# Tuning a nanobody against ribosomal protein eL22

The target is eL22, a protein of the large ribosomal subunit, here from Plasmodiophoridae. The binder is a 115-residue nanobody.

Target sequence: MAVTKRKTEKVPAGKKSAVKLSINCEVPVADGIFDMAAFETYLNERIKINGKTGVLGDNVVLSRDGKAVNVQCNIQFSKRYLKYLTQKFLKKHQLRDYIRVIADTKTSYKLKYFSIEKKEDEGK

Starting nanobody: QVQLQESGGGLVQAGGSLRLSCAASGSDIRRFIATWYRQAPGKQREWVATMLPNGKLFYASSVEGRFTLSRDNAKNTVYLQMNSLKPEDTAVYYCNLRRGDNQYWGQGTQVTVSS

Here is the predicted structure of the unmutated complex.
Amino acid sequence: MAVTKRKTEKVPAGKKSAVKLSINCEVPVADGIFDMAAFETYLNERIKINGKTGVLGDNVVLSRDGKAVNVQCNIQFSKRYLKYLTQKFLKKHQLRDYIRVIADTKTSYKLKYFSIEKKEDEGK
Amino acid sequence: QVQLQESGGGLVQAGGSLRLSCAASGSDIRRFIATWYRQAPGKQREWVATMLPNGKLFYASSVEGRFTLSRDNAKNTVYLQMNSLKPEDTAVYYCNLRRGDNQYWGQGTQVTVSS
């Protein structure tokens, strides 16, 4: 199959873009307030593919690795979209006031307890 | 600085009750997520119960219905009421207070449940 150059240099021709994202849930899971199975189920039901939920197929594969949830994508799936869904899950379970989604690496987030937005670490 | 003192442990027969206390000084306990853990000899530390600052409660399945977590703001103390105790509840119980990245631990109190 002949393919003319349509992309910037260094773009691999014929190779699918694969994205592997993760969210480390270790901290709130250790304190019993975050349900990993419920979170995985939520993502499976709420991730939209072509505007539709519940139709992940082979495009998005969810898995758990220790106390992290992994999202393996064969399609375009942004890190910000994962954060958005995670924040909605936290709100649904009344955890939004106590748990924040923080960037950990370029491809991962971690859940941390709410940090007070004060100049000092202690409350006033 | 925040300091914690656990108390209330001891020896009790199966089916009995104990109330553990975690008295805090140096800061108001209402600011913290309060958690009890336990550790039996030779085992990893196990989560038992958590109270959020807003009062929401969570329990491990192994203790739900038997243990009740509460606090007394005037005494600045968190309590773990343990009813219908079983030998498998035998452990050192630890109180933890968390606010953001800061955690404070007590030294632990021994609970021993005999048959």

Residues are numbered sequentially along each chain, not by an antibody scheme. The site brings together a helix and loop around target Asp31 and Ile33, a stretch from His93 to Tyr98, and a strand that runs through Lys112 and Tyr113 into a highly charged tail. The nanobody meets it with all three CDR loops and with framework residues Tyr37 and Trp47.

All structures and binding outcomes here come from computer modelling, not from measurement. Each mutant is made from the current lead, the best design so far, and compared with it.

1. Lys56Arg in CDR2 comes with Asn102Asp in CDR3. Lys56 hydrogen-bonds to the backbone of target His93, while Asn102 has no steady contact with the target. The pair is predicted to strengthen binding, and this mutant becomes the current lead. Arg56 keeps the His93 bond, and Asp102 stays out of contact. Arginine's broad guanidinium group may suit a backbone carbonyl, but the contacts don't explain the gain or show which substitution supplies it.

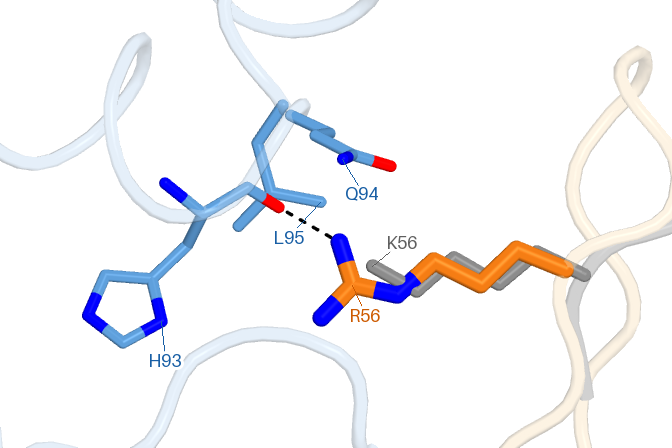
Lys56Arg beside target His93, Gln94 and Leu95, with the old side chain gray, the new one orange and target residues blue. Only one of the repeated predictions is pictured each time, with dashes for its possible hydrogen bonds; a bond that most other predictions lack is treated as absent in the text.

2. Asp102Glu and Tyr104Lys change two CDR3 residues that have no lasting hold on the target. Predicted binding stays about the same, and neither is kept. Glu102 and Lys104 also stay clear of the target, which probably explains why a longer acid and a new positive charge matter so little.

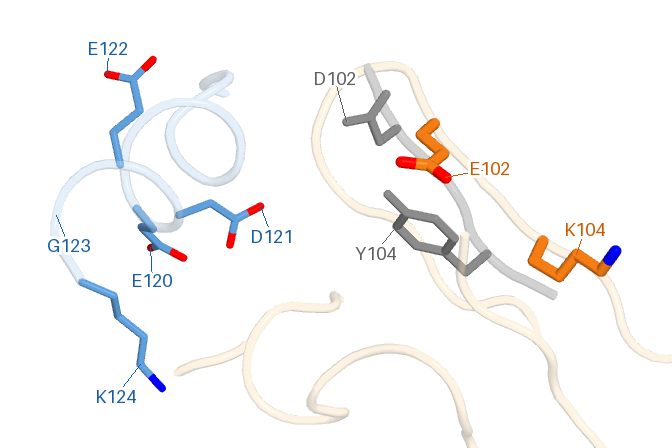
Asp102Glu and Tyr104Lys, shown with the target's tail from Glu120 to Lys124.

3. Thr35Tyr in CDR1 is paired with Thr50Arg in CDR2. Thr35 only grazes target Asp31, while Thr50 hydrogen-bonds to that residue's backbone and packs against target Ile33. This mutant is predicted to weaken binding sharply and is dropped. It has no reliable modelled pose, so its contacts are unknown. Two bulky side chains plausibly overcrowd the space around Asp31, though either could be responsible.

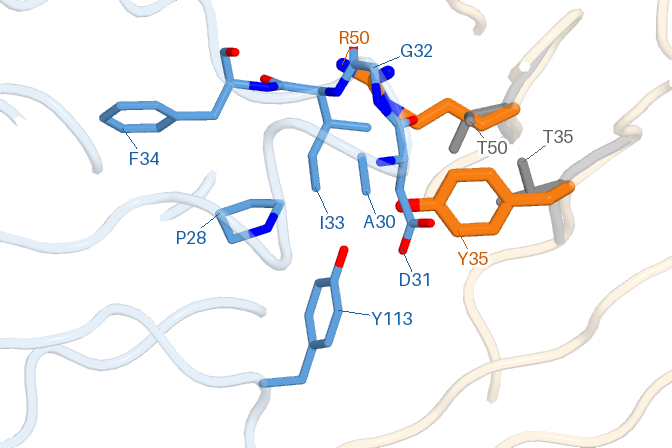
Thr35Tyr and Thr50Arg laid onto the earlier design's pose, near target Asp31, Gly32 and Ile33.

4. Arg56Gln replaces the CDR2 arginine that hydrogen-bonds to the backbone of target His93. The prediction is essentially unchanged, so the current lead keeps arginine. Gln56 gives up the bond and rests against target Gln94 instead. Neither that bond nor a positive charge seems essential here, perhaps because the new packing compensates.

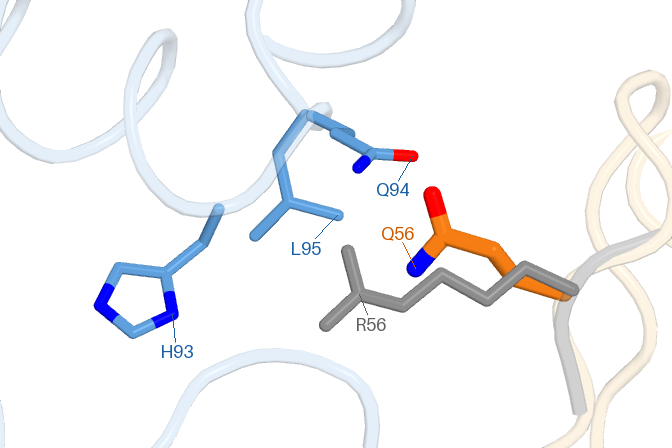
Arg56Gln near target His93, Gln94 and Leu95.

5. Phe32Asn and Ile33Val are neighbors in CDR1. Phe32 makes no steady target contact, and the nanobody's Ile33 packs on target Tyr113. Together they are predicted to strengthen binding, and both pass into the current lead. Val33 still meets Tyr113, and Asn32 remains off the interface. The contacts leave the gain unexplained. A smaller branched side chain may fit the ring more comfortably, or removing the phenylalanine may help the loop settle.

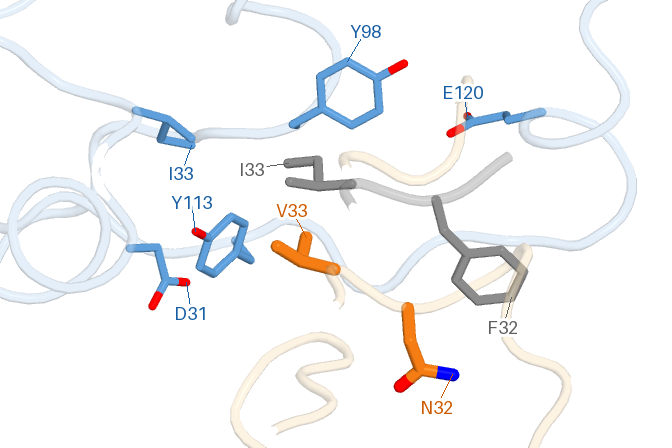
Phe32Asn and Ile33Val, with target Asp31, Ile33, Tyr98, Tyr113 and Glu120.

6. Arg56Tyr and Phe58Tyr put two tyrosines in CDR2. In the current lead, Arg56 hydrogen-bonds to the backbones of target His93 and Gln94, and Phe58 packs on target Ile33. The model predicts much weaker binding, and both are discarded. Tyr56 lies against Gln94 without those bonds, while Tyr58 still touches Ile33. Glutamine at 56 was tolerated without a backbone bond, so the likelier problem is the bulk of a ring there, or an added hydroxyl at 58 beside a nonpolar patch.

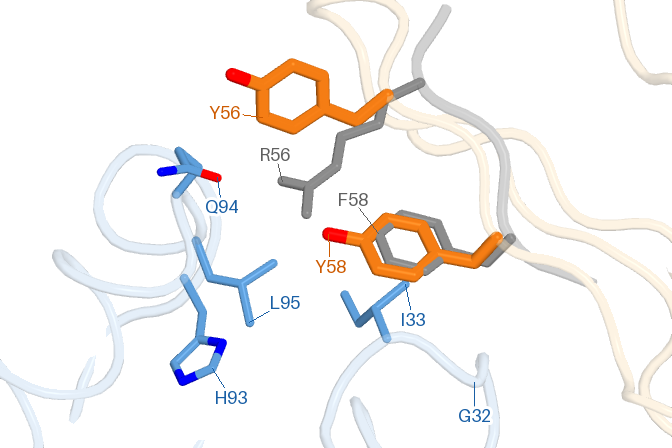
Arg56Tyr and Phe58Tyr, with target Gly32, Ile33, His93, Gln94 and Leu95.

7. Gly100Ser adds a small side chain to a CDR3 residue that forms a backbone-to-backbone hydrogen bond with target Phe114. Predicted binding hardly moves, and glycine stays. Ser100 packs against Phe114 in place of the bond. There appears to be room for a small side chain, whose contact may offset what is lost.

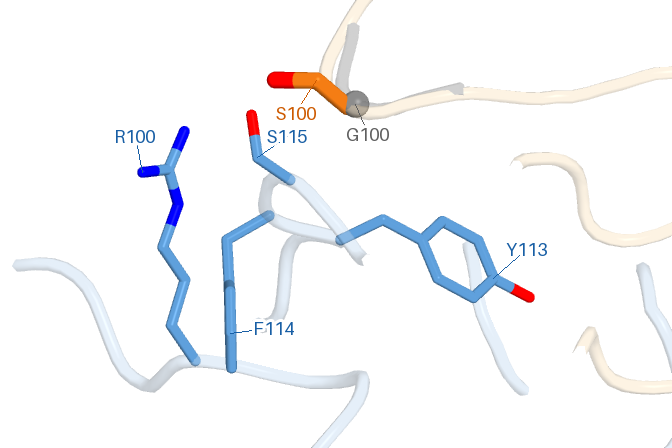
Gly100Ser near target Tyr113, Phe114 and Ser115.

8. Thr35Ala is combined with Leu52Asn in CDR2. Thr35 brushes target Asp31, and Leu52 packs against both Ile33 and Tyr98 of the target. A large loss of binding is predicted, and the current lead stands. The model cannot place this mutant with confidence. Asparagine would put a polar amide against nonpolar surfaces, while alanine would remove a hydroxyl near Asp31, and either could be costly.

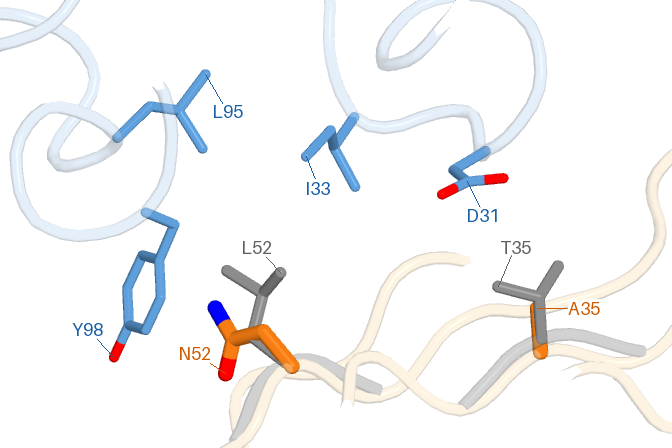
Thr35Ala and Leu52Asn laid onto the earlier design's pose, with target Asp31, Ile33, Leu95 and Tyr98.

9. Thr35Ser and Gly100Leu alter the light touch on target Asp31 and the residue that pairs with the backbone of target Phe114. They are predicted to weaken binding greatly, so neither is retained. Ser35 has no steady target contact, and Leu100 leaves Phe114 to lie against Ser115 and Lys118. Since serine at 100 was tolerated, leucine's size may be displacing CDR3, although the loss of Thr35's methyl group could also contribute.

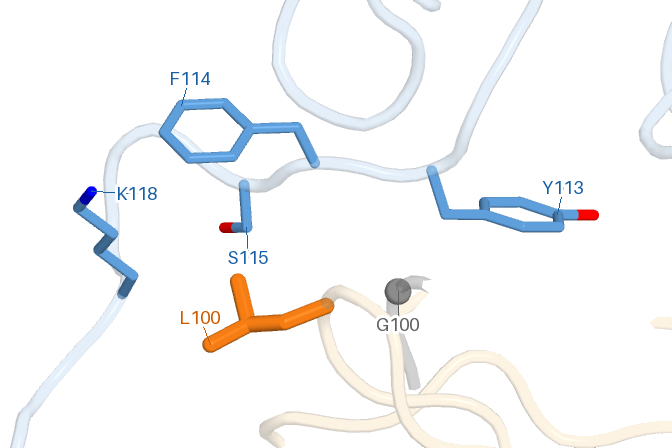
Gly100Leu with target Tyr113, Phe114, Ser115 and Lys118.

10. Asn54Gln lengthens by one carbon a CDR2 side chain that both hydrogen-bonds to target Tyr98 and packs against it. Predicted binding falls steeply, and asparagine stays. Gln54 keeps the packing but not the bond. Elsewhere, nanobody Arg56 gains packing on target Gln94, but Pro53 loses target Ile116 and Gly100 loses its bond to target Phe114. The longer amide seems poorly placed for Tyr98, and the nanobody may shift as a result.

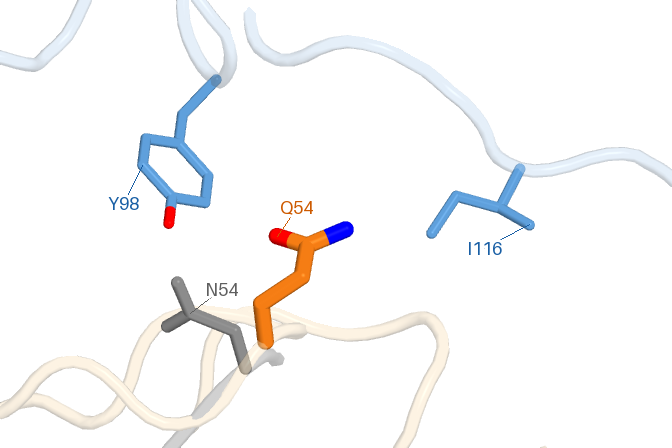
Asn54Gln with target Tyr98 and Ile116.

11. Leu52Phe puts an aromatic ring where leucine contacts target Ile33 and Tyr98. This single substitution is predicted to weaken binding severely and is set aside. No dependable pose emerges. Phenylalanine is hydrophobic too, so the result suggests that this spot selects for shape as well, and a flat, rigid ring may not fit.

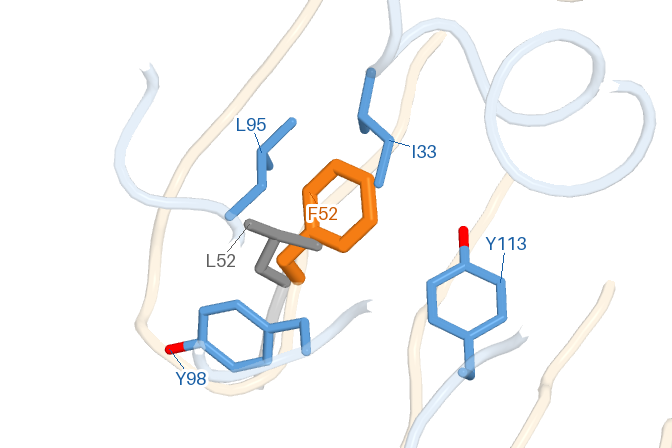
Leu52Phe laid onto the earlier design's pose, with target Ile33, Leu95, Tyr98 and Tyr113.

12. Thr35Glu changes only the CDR1 threonine that lightly touches target Asp31. Binding is predicted to be far weaker, and the current lead is unchanged. The model finds no convincing arrangement for the complex. Glutamate would bring extra length and a negative charge next to an aspartate, so crowding and repulsion are both plausible. Even a position with little contact can be tightly constrained.

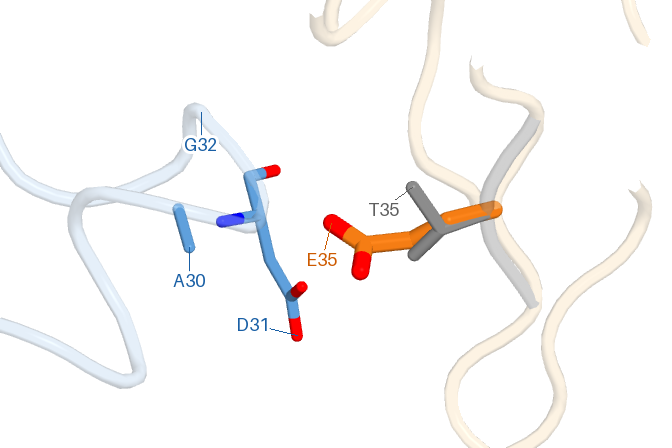
Thr35Glu laid onto the earlier design's pose, near target Ala30, Asp31 and Gly32.

13. Pro53Met is tried together with Arg56Gln in CDR2. Pro53 packs on target Tyr98 and Ile116, and Arg56 bonds to the backbones of target His93 and Gln94. The combination is predicted to weaken binding substantially and is not kept. Met53 holds only Tyr98, Gln56 just skims Gln94, and nanobody Gly100 loses its bond to target Phe114. Arg56Gln alone was neutral in an earlier lead, so suspicion falls on Pro53Met. Proline's ring probably shapes the loop so that it reaches both of its partners.

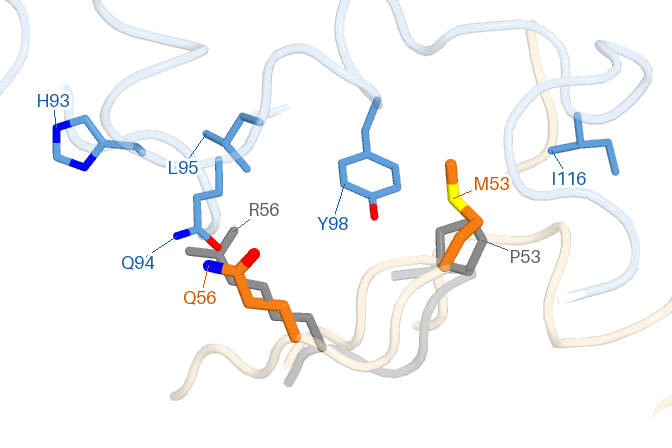
Pro53Met and Arg56Gln, with target His93, Gln94, Tyr98 and Ile116.

14. Leu52Val shortens the side chain that sits against target Ile33 and Tyr98. The result is a large predicted drop in binding, so leucine remains. Val52 still touches both residues, but nanobody Pro53 loses target Ile116, and the bond from Gly100 to target Phe114 disappears. Valine may keep its local contacts only by letting the nanobody sit differently, at a cost to more distant ones.

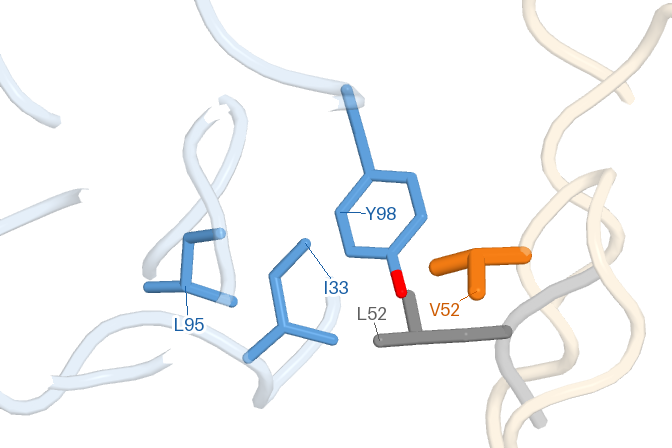
Leu52Val with target Ile33, Leu95 and Tyr98.

15. Arg31Val in CDR1 accompanies Leu52Pro. Arg31 forms a salt bridge with target Asp121, and Leu52 packs on target Ile33 and Tyr98. The pair is predicted to weaken binding and is dropped, though the loss is smaller than with the other changes at 52. Val31 packs on target Ile116 and Lys118, and Pro52 keeps only Tyr98. Nanobody Asn54 loses its bond to Tyr98, while Thr50 gains packing on target Asp31 and Arg99 bonds to the backbone of Ile116. These new contacts may partly offset a poorer fit at 52, but the two substitutions cannot be separated.

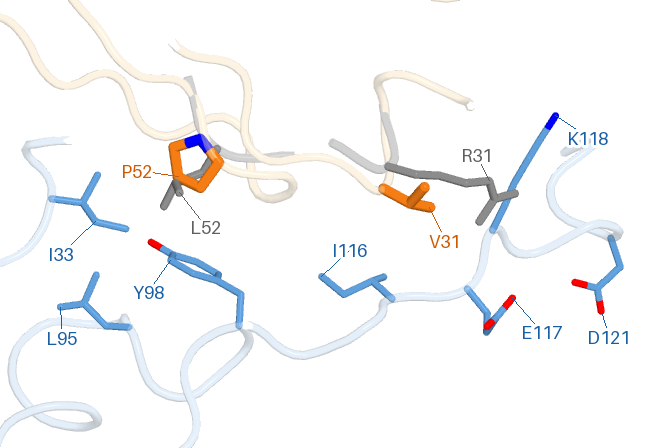
Arg31Val and Leu52Pro, with target Ile33, Tyr98, Ile116, Lys118 and Asp121.

16. Arg98Lys swaps one positive residue for another in CDR3. Arg98 forms a salt bridge with target Asp31 and packs on target Val27 and Tyr113. Lysine is predicted to strengthen binding, and this mutant becomes the current lead. Lys98 preserves those contacts and adds packing on Asp31. Nanobody Thr35 now hydrogen-bonds to Asp31, and both Thr35 and Thr50 pack against it. The slimmer lysine probably lets these residues close around the aspartate while still balancing its charge.

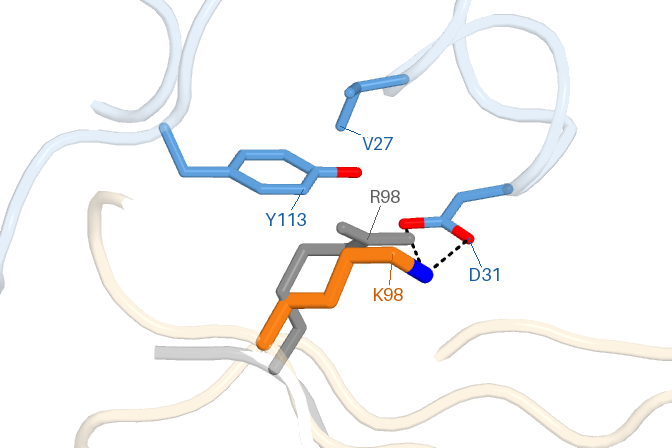
Arg98Lys with target Val27, Asp31 and Tyr113.

17. Arg30Lys in CDR1 is paired with Thr50Ile. Arg30 makes only glancing contact with target Lys118, Glu120 and Asp121, while Thr50 bonds to the backbone of target Asp31 and packs on Asp31 and Ile33. Much weaker binding is predicted, and neither is carried forward. The pose is too uncertain to give contacts. Thr50Ile is the likelier cause, since isoleucine adds bulk and has no hydroxyl for the backbone bond, but it is not tested alone.

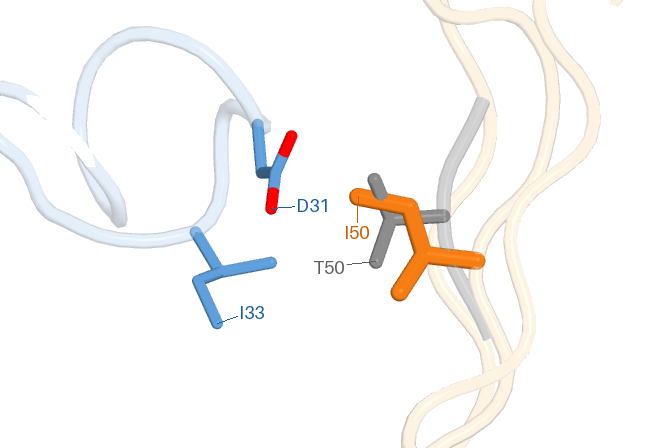
Thr50Ile beside target Asp31 and Ile33.

18. Asn54Glu in CDR2 comes with Asp101Gln in CDR3. Asn54 hydrogen-bonds to target Tyr98 and packs on Tyr98 and Glu120, and Asp101 forms a salt bridge with target Lys112. This mutant is predicted to weaken binding, so the current lead stays. Glu54 keeps its bond and packing with Tyr98 but leaves Glu120, and Gln101 merely rests against Lys112. Nanobody Tyr37 also loses a bond to the backbone of target Ala30. The lost salt bridge or repulsion from Glu120 could be responsible, while the surviving Tyr98 bond may explain why the predicted loss is milder than with Asn54Gln.

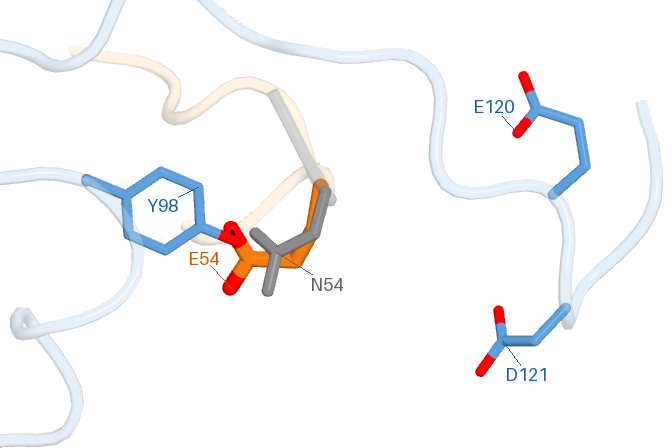
Asn54Glu with target Tyr98, Glu120 and Asp121.

The best design overall is mutant 16, which carries Phe32Asn, Ile33Val, Lys56Arg, Arg98Lys and Asn102Asp. It is predicted to bind far more strongly than the starting nanobody, and its interface is modelled with confidence.

Final nanobody: QVQLQESGGGLVQAGGSLRLSCAASGSDIRRNVATWYRQAPGKQREWVATMLPNGRLFYASSVEGRFTLSRDNAKNTVYLQMNSLKPEDTAVYYCNLKRGDDQYWGQGTQVTVSS

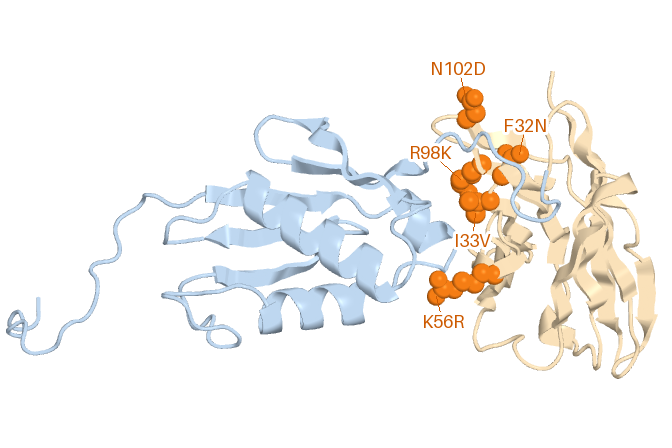
The final complex, with the target pale blue, the nanobody pale orange and the side chains that differ from the start as orange spheres.

The predictions favor a close, polar enclosure around target Asp31. Nanobody Thr35, Tyr37, Trp47 and Thr50 supply hydrogen bonds, and position 98 supplies a positive charge, with lysine preferred over arginine. Both threonines are best left alone, since every mutant that changes either is predicted to bind far more weakly, although most of those also carry a second substitution.

Against target Ile33 and Tyr98, the predictions favor leucine at 52 over larger or smaller hydrophobic residues, with Pro53 reaching across to target Ile116 and Asn54 bonding to Tyr98. Phe58 also covers target Ile33, and a small branched residue such as Val33 suits target Tyr113. In CDR3, they favor glycine or serine at 100 beside target Phe114 and, more tentatively, an acid at 101 facing target Lys112. Position 56 accepts arginine or glutamine, and 102 and 104 appear tolerant. The main things to avoid are added bulk or negative charge beside target Asp31 and changes of shape at nanobody positions 52 to 54, where even one carbon more or less can bring a large predicted loss.